Target, histidinol-phosphatase: MSDKAPSIATWKEDLDLILSAAVAAGETALRYFRNKPDVRWKNEGRSPVSEADIAANDILKERLLLARPNYGWLSEETDDDQSRLSCETVFVVDPIDGTRAFIAGKDLWCVSVAVVHRGQPVAGVLYAPALDEIFQATVDGPALKNGTGIQVRDVNDGEALHVAVAEDIVSSLAPSYRNGIVRVPHVPSLAYRLAMVADGRIDGTVVKKNSHDWDLAAADLILERAGGGLNTLESQALSYNRPNVVHGLLCAASKAALPGLLAASRTLEGH

Starting minibinder: MKEEKRKEQLKVFLELVKEAIEEAEKKGIKFEPIFWETKSGSYVFILWSDEAENSILVGYDAELGEAHKAI

Here is the predicted structure of the unmutated complex.
């Protein structure tokens, strides 16, 4: 095969690659799901990881880097030596987003895989195997769920926004905003929660500080292609594959709902 | 020895489970207890709630020989 010409349209081949890899990883994780997987604790005992997370990470790394040996690698389950910083294109991976839900035998977890080029996501997949749901997008294509186009909800005048916020966050919002929304219960998988904005099941959410690139990159792209946005409190889009992969407090919503949520959330600065 | 450390750490595991239950009771929210032993001999204890932002996880990691509580 001749050299692939660089263009925005060529990201479809990368989308097909990460989709196939995410399906393989998710099917592997399913074999452990509700089957008493080994669990270990990382980050000085603060964060659990199961053998399913490790197995999914190994499959993703092997398949993706075999196909793209010159891409960088950033994964929650791989030690970060920062060699990725010299790469224009990087895989950004969370083998199981929602590890606590996975370990508890709850269905709301997903495999998250993104291709990030020059700091921006250009292809993304979320695969929720227990729910039989696949979300995907490229930077110039539509957002899809199980092959069908999705978009954020178009809220009519007078309808309340459905907002997923933590209890301590909702209590800190201005009373006029808080009283004007329908609060949605917490969704444990952050990537899946962002996908719920993208498919119109909720209108917005607040993301607490300390999320990482791998929590966000695939879902950010899918949400953008569905007509939404994931922004800092300064109303800025995110950049990925930086030396520091940790983000502050963020808001995600439909583009119509995002300014109000950002304004309401500015009192949370420092969370 | 290795067996003596294991016994000590299983006592720590039980203390952490007690702390987790006390913490859950203070919140006044119903939590579902979930417990199993893994194939490698690790223990996993979870207090899960759809109403709480975070579940409480306590484990004994058989490979490390240590008990942990995740926040």
């Amino acid at each position: 095969m001749s050299d692939k010409a660089p263009s925005i349209a060529t990201w479809k081949e990368d989308l097909d690659l990460i989709l196939s890899a995410a399906v393989a990883a998710g099917e592997t994780a399913l074999r452990y799901f509700r089957n008493k997987p080994d669990v270990r604790w990382k980050n000085e005992g603060r964060s659990p990881v199961s053998e399913a997370d490790i197995a999914a990470n190994d499959i993703l790394k092997e398949r993706l880097l075999l196909a793209r040996p010159n891409y960088g690698w950033l994964s929650e389950e791989t030690d970060d030596d920062q060699s990725r910083l010299s790469c224009e294109t990087v895989f950004v991976v969370d083998p199981i987003d929602g590890t606590r839900a996975f370990i508890a035998g709850k269905d709301l977890w997903c495999v998250s895989v993104a291709v990030v080029h020059r700091g921006q996501p250009v292809a993304g997949v979320l695969y929720a195997p227990a729910l039989d749901e696949i979300f995907q997008a490229t930077v110039d294509g539509p957002a899809l769920k199980n092959g069908t186009g999705i978009q954020v909800r178009d809220v009519n005048d007078g309808e309340a926004l459905h907002v997923a916020v933590a209890e301590d966050i909702v209590s800190s919002l201005a009373p006029s905003y808080r009283n004007g929304i329908v609060r949605v219960p917490h969704v444990p998988s952050l990537a899946y929660r962002l996908a719920m904005v993208a498919d119109g099941r909720i209108d917005g959410t607040v993301v607490k500080k300390n999320s990482h690139d791998w929590d966000l990159a695939a879902a950010d792209l899918i949400l953008e292609r569905a007509g939404g946005g994931l922004n800092t409190l300064e109303s800025q889009a995110l950049s990925y594959n930086r030396p520091n992969v940790v983000h502050g407090l963020l808001c995600a919503a439909s583009k119509a709902a995002l300014p109000g949520l950002l304004a309401a959330s500015r009192t949370l600065e420092g969370h | 020895m290795k067996e003596e450390k294991r016994k000590e750490q299983l006592k720590v595991f039980l203390e952490l489970v007690k702390e987790a239950i006390e913490e859950a009771e203070k919140k006044g929210i119903k939590f579902e207890p979930i417990f199993w032993e893994t194939k490698s001999g690790s223990y996993v204890f979870i207090l899960w709630s759809d109403e709480a932002e975070n579940s409480i996880l306590v484990g004994y990691d058989a490979e490390l020989g240590e008990a942990h509580k995740a926040i």

All structures and binding outcomes here are computed predictions, and none is measured.

## Variant 1

Q: Would S55A+V58A+E63K be expected to loosen the starting design's grip?

A: No, the predicted grip stays similar, and the start remains the reference. Binder loop residue 55 hydrogen-bonds to target R100 through its backbone, which alanine preserves. Strand position 58 still only grazes target W41. E63K removes a salt bridge to target R40, suggesting that pairing is dispensable.

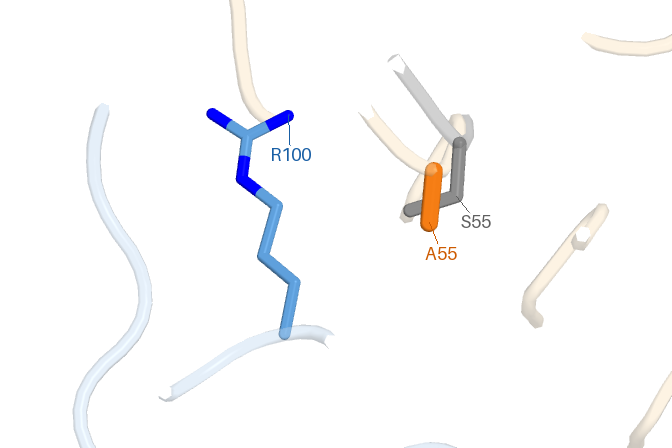
S55A beside target R100, with the old side chain gray, the new one orange and the target blue. Dashes in these pictures mark polar contacts in a single prediction; only those that persist from model to model count as bonds in the text.

## Variant 2

Q: Could W48F+A70N give a tighter predicted hold?

A: No, a far looser one is predicted. In the reference, binder strand residue W48 lies against target R100, A101, A104, K106 and P188, while binder A70 makes only glancing contact. Phenylalanine may cover that broad patch poorly, but the variant cannot be placed confidently, so neither replacement can be blamed.

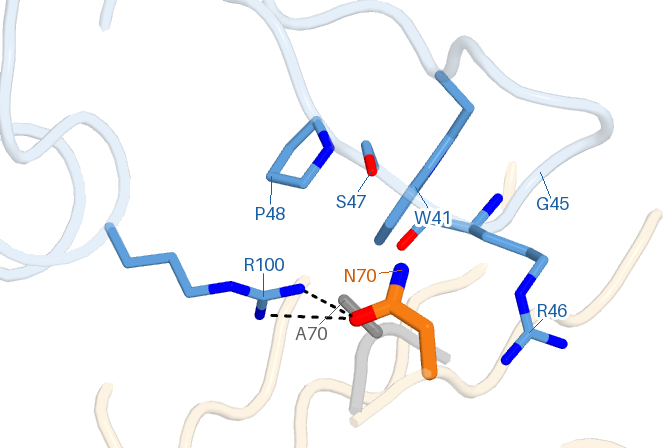
A70N with target W41, G45, R46, P48 and R100.

## Variant 3

Q: Does E32D+V58L+D61I hurt modelled binding?

A: Yes, modelled binding suffers greatly. Binder strand position 32 loses its salt bridge to target K106, position 58 still brushes target W41, and position 61 loses its faint contacts. Binder S55 and L57 also let go of target R100. Any of these losses could contribute.

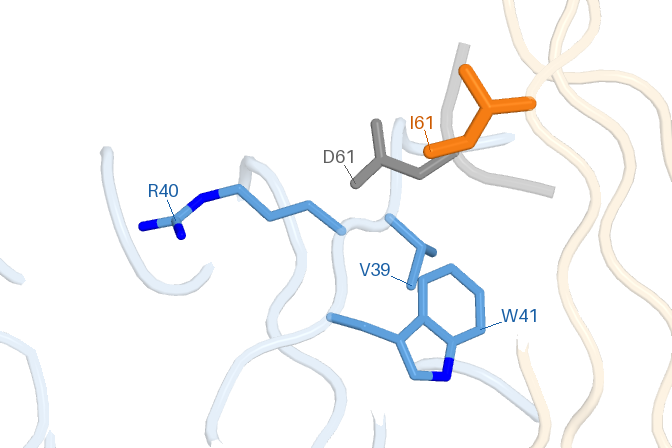
D61I near target V39, R40 and W41.

## Variant 4

Q: Would E37F+K39M+E63I be predicted to mature affinity?

A: No, it erodes predicted affinity. Binder F37 only skims target K36, as the glutamate does. In the binder's loops, M39 has no stable contact, I63 rests on target R40 without a salt bridge, and S40 loses its backbone hydrogen bond to target D38. The new hydrophobic groups may find too little burial.

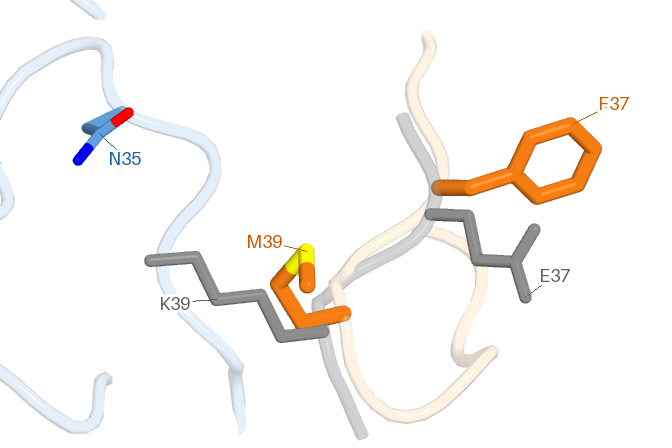
K39M and E37F with target N35.

## Variant 5

Q: A quick check on W36L+S55A: predicted gain, loss or wash?

A: A predicted gain, and this becomes the reference. On the binder's first strand, leucine keeps tryptophan's contact with target I103 but not with target K36. Binder K39 and D50 gain backbone hydrogen bonds to target K36 and H186, respectively. Target R100 keeps its bond to binder A55 and trades binder W48 for N54 as a packing partner. The smaller side chains may let the backbone settle closer.

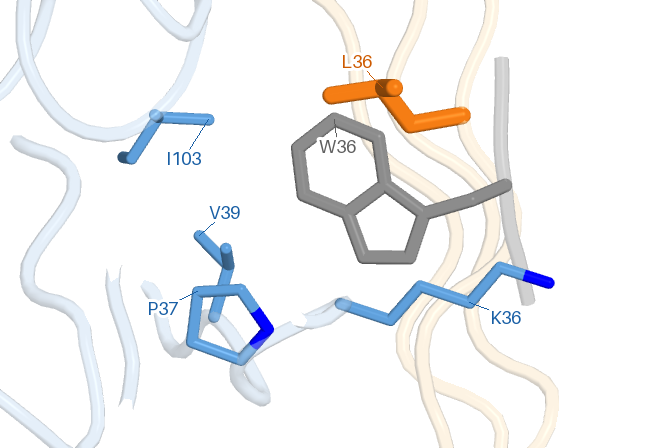
W36L among target K36, P37, V39 and I103.

## Variant 6

Q: Is A70N+I71W predicted to bind better than the reference?

A: No, it is a poorer binder in the model. Near the binder's C-terminus, N70 replaces alanine's light contacts with hydrogen bonds to target W41, G45 and R46, while binder W71 retains the backbone bond to target R100. These contacts do not explain the decline. A70N also appears in variant 2, again with a companion.

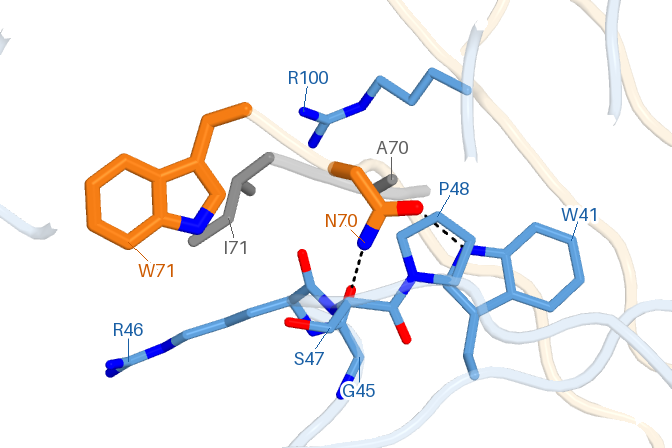
A70N and I71W with target W41, G45, R46 and R100.

## Variant 7

Q: If L36Y+T38W+K69R were made, would it be expected to lose grip?

A: Yes, its predicted grip loosens sharply. Binder W38 spreads across target residues 36 to 39 but loses threonine's hydrogen bond to target D38. Binder position 36 shifts from target I103 to K36, and binder position 69 stays peripheral. Binder K39 loses its backbone bond too, so crowding along the first strand is plausible.

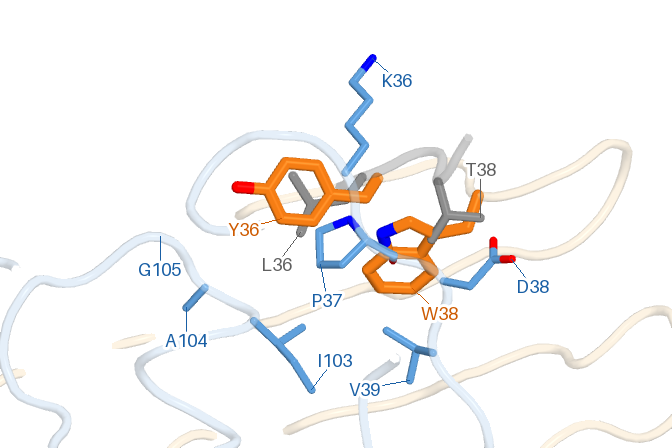
T38W and L36Y with target K36, P37, D38, V39 and I103.

## Variant 8

Q: Could L36Y+A52I tighten the modelled hold?

A: Yes, the modelled hold tightens, making this the reference. Where binder L36 touches target I103, tyrosine lies against target K36 and P37 and hydrogen-bonds to the I103 backbone, a dual role suited to a ring with a hydroxyl. Binder loop position 52 still just grazes target A166 and H186. Tyrosine's success here suggests that variant 7's trouble involves T38W or K69R.

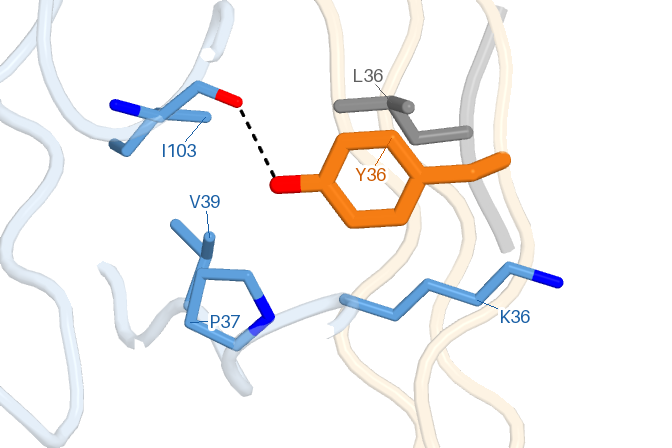
L36Y beside target K36, P37, V39 and I103.

## Variant 9

Q: Does I46V+K69I+I71V hurt predicted binding?

A: No, it is predicted to help, and all three replacements join the reference. Binder strand residue V46 keeps contact with target A104 but leaves I103, and binder I69 remains marginal. Binder V71 releases target R46 while keeping its backbone bond to target R100, which gains packing from binder L57 and a backbone bond from binder A70. A better fit around target R100 may outweigh the losses.

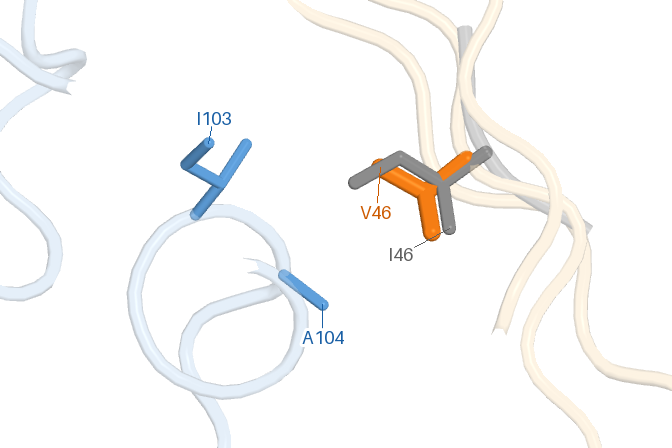
I46V with target I103 and A104.

## Variant 10

Q: Would Y36R+E37Y+D61A count as affinity-maturing in the model?

A: No, computed affinity falls steeply. Binder R36 hydrogen-bonds to the backbone of target I103 and A104 but gives up tyrosine's packing against target K36 and P37. Binder I34 also leaves target A104, while binder positions 37 and 61 remain marginal. The lost packing is a plausible cause.

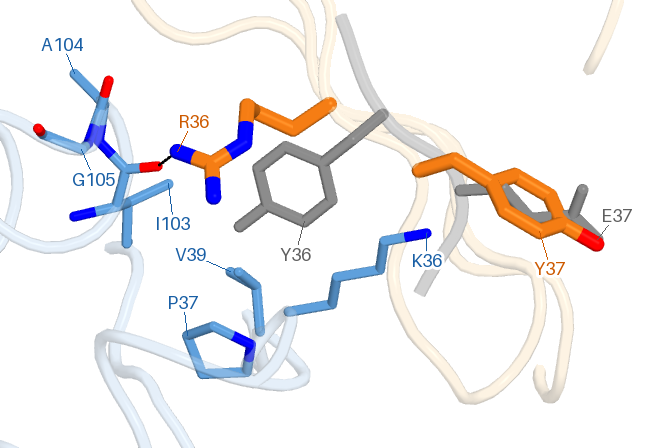
Y36R and E37Y with target K36, P37, I103 and A104.

## Variant 11

Q: Is I56D+H68V a predicted gain, loss or wash?

A: A large predicted loss. Binder H68 rests against target W41 and G45, whereas valine reaches only W41. Binder position 56 loses its slight contact with target R100. Aspartate is a poor strand former, so it may also unsettle the binder's sheet.

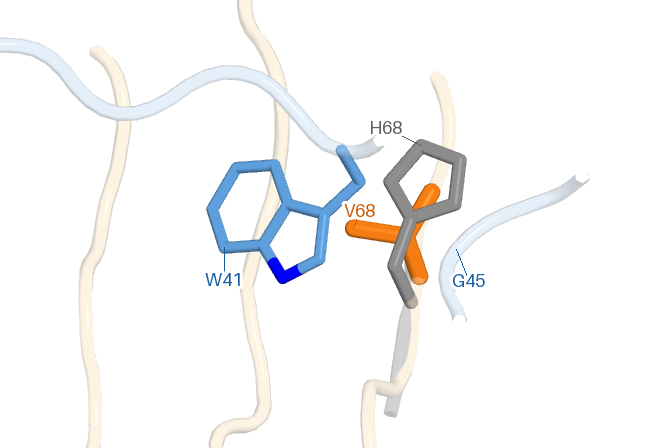
H68V beside target W41 and G45.

## Variant 12

Q: Is the E51T+I69L version expected to be a better binder than the reference?

A: No, they are predicted to be on par, so the reference stays. Binder loop position 51 goes from brushing target E167 to sharing a backbone hydrogen bond with it, without evident benefit. Binder L69, like isoleucine, only skims target W41, G45 and R46.

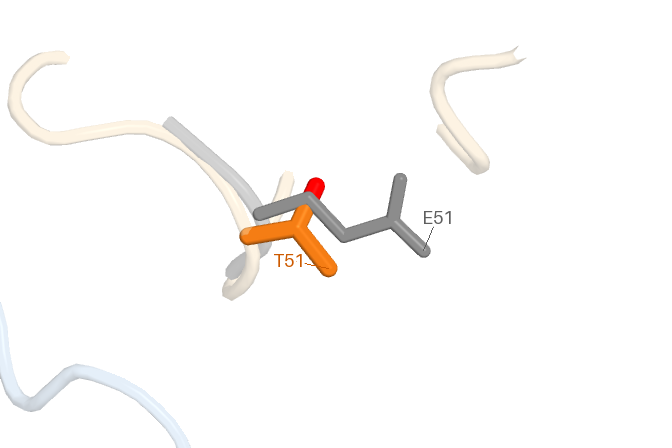
E51T, with no target residue near enough to draw.

## Variant 13

Q: Would E51D+L64T loosen the computed grip?

A: No, the computed grip is about the same, and the reference is kept. Binder D51 retains glutamate's charge and faint contact with target E167, while binder position 64 has no lasting contact either way. Both loop sites appear tolerant.

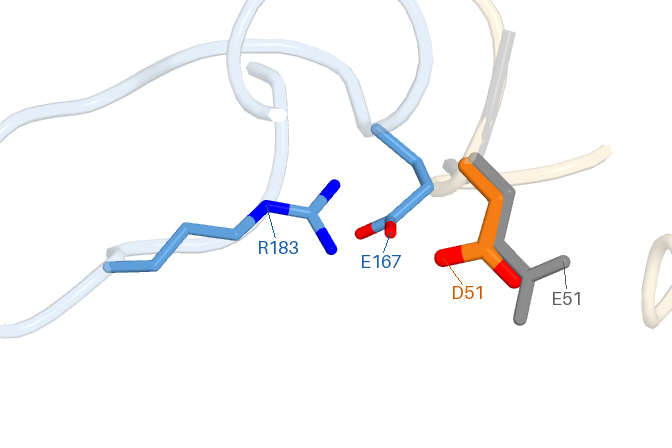
E51D near target E167 and R183.

## Variant 14

Q: Could E32D+I34T give a tighter hold in the model?

A: No, the predicted hold is looser. Unlike in variant 3, binder D32 keeps the salt bridge to target K106. On the same strand, the smaller, polar T34 scarcely reaches target A104, which isoleucine packs against, and binder Y36 loses its hydrogen bond to target I103. Poorer coverage of this nonpolar patch may be responsible.

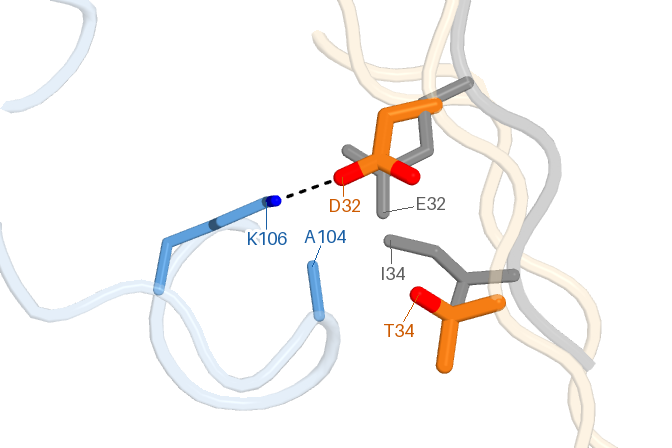
E32D and I34T with target A104 and K106.

## What the predictions favor

The best design is variant 9, which carries W36Y+I46V+A52I+S55A+K69I+I71V. It has a confidently modelled interface and is predicted to bind far better than the start.

Its sequence: MKEEKRKEQLKVFLELVKEAIEEAEKKGIKFEPIFYETKSGSYVFVLWSDEIENAILVGYDAELGEAHIAV

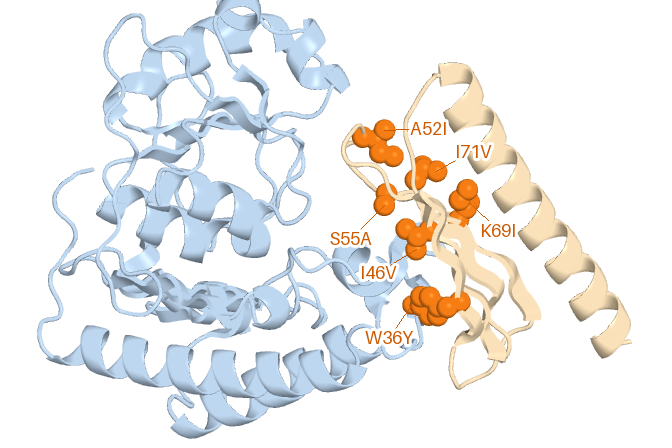
The final complex, with the target pale blue, the binder pale orange and side chains that differ from the start as orange spheres.

The predictions favor hydrophobic binder side chains at 34, 46, 48 and 57 over the target helix bearing R100, I103 and A104, with binder E32 pairing with target K106. Binder Y36 and T38 combine packing with hydrogen bonds along target K36 to D38, and binder H68 covers target W41 and G45. Binder positions 55, 70 and 71 engage target R100 through their backbones, so small side chains suffice.

Because the replacements come in groups, individual cautions are inferences. The predictions discourage arginine at binder position 36, bulk at 38, a smaller ring at 48, and polar replacements at 34, 56 or 70.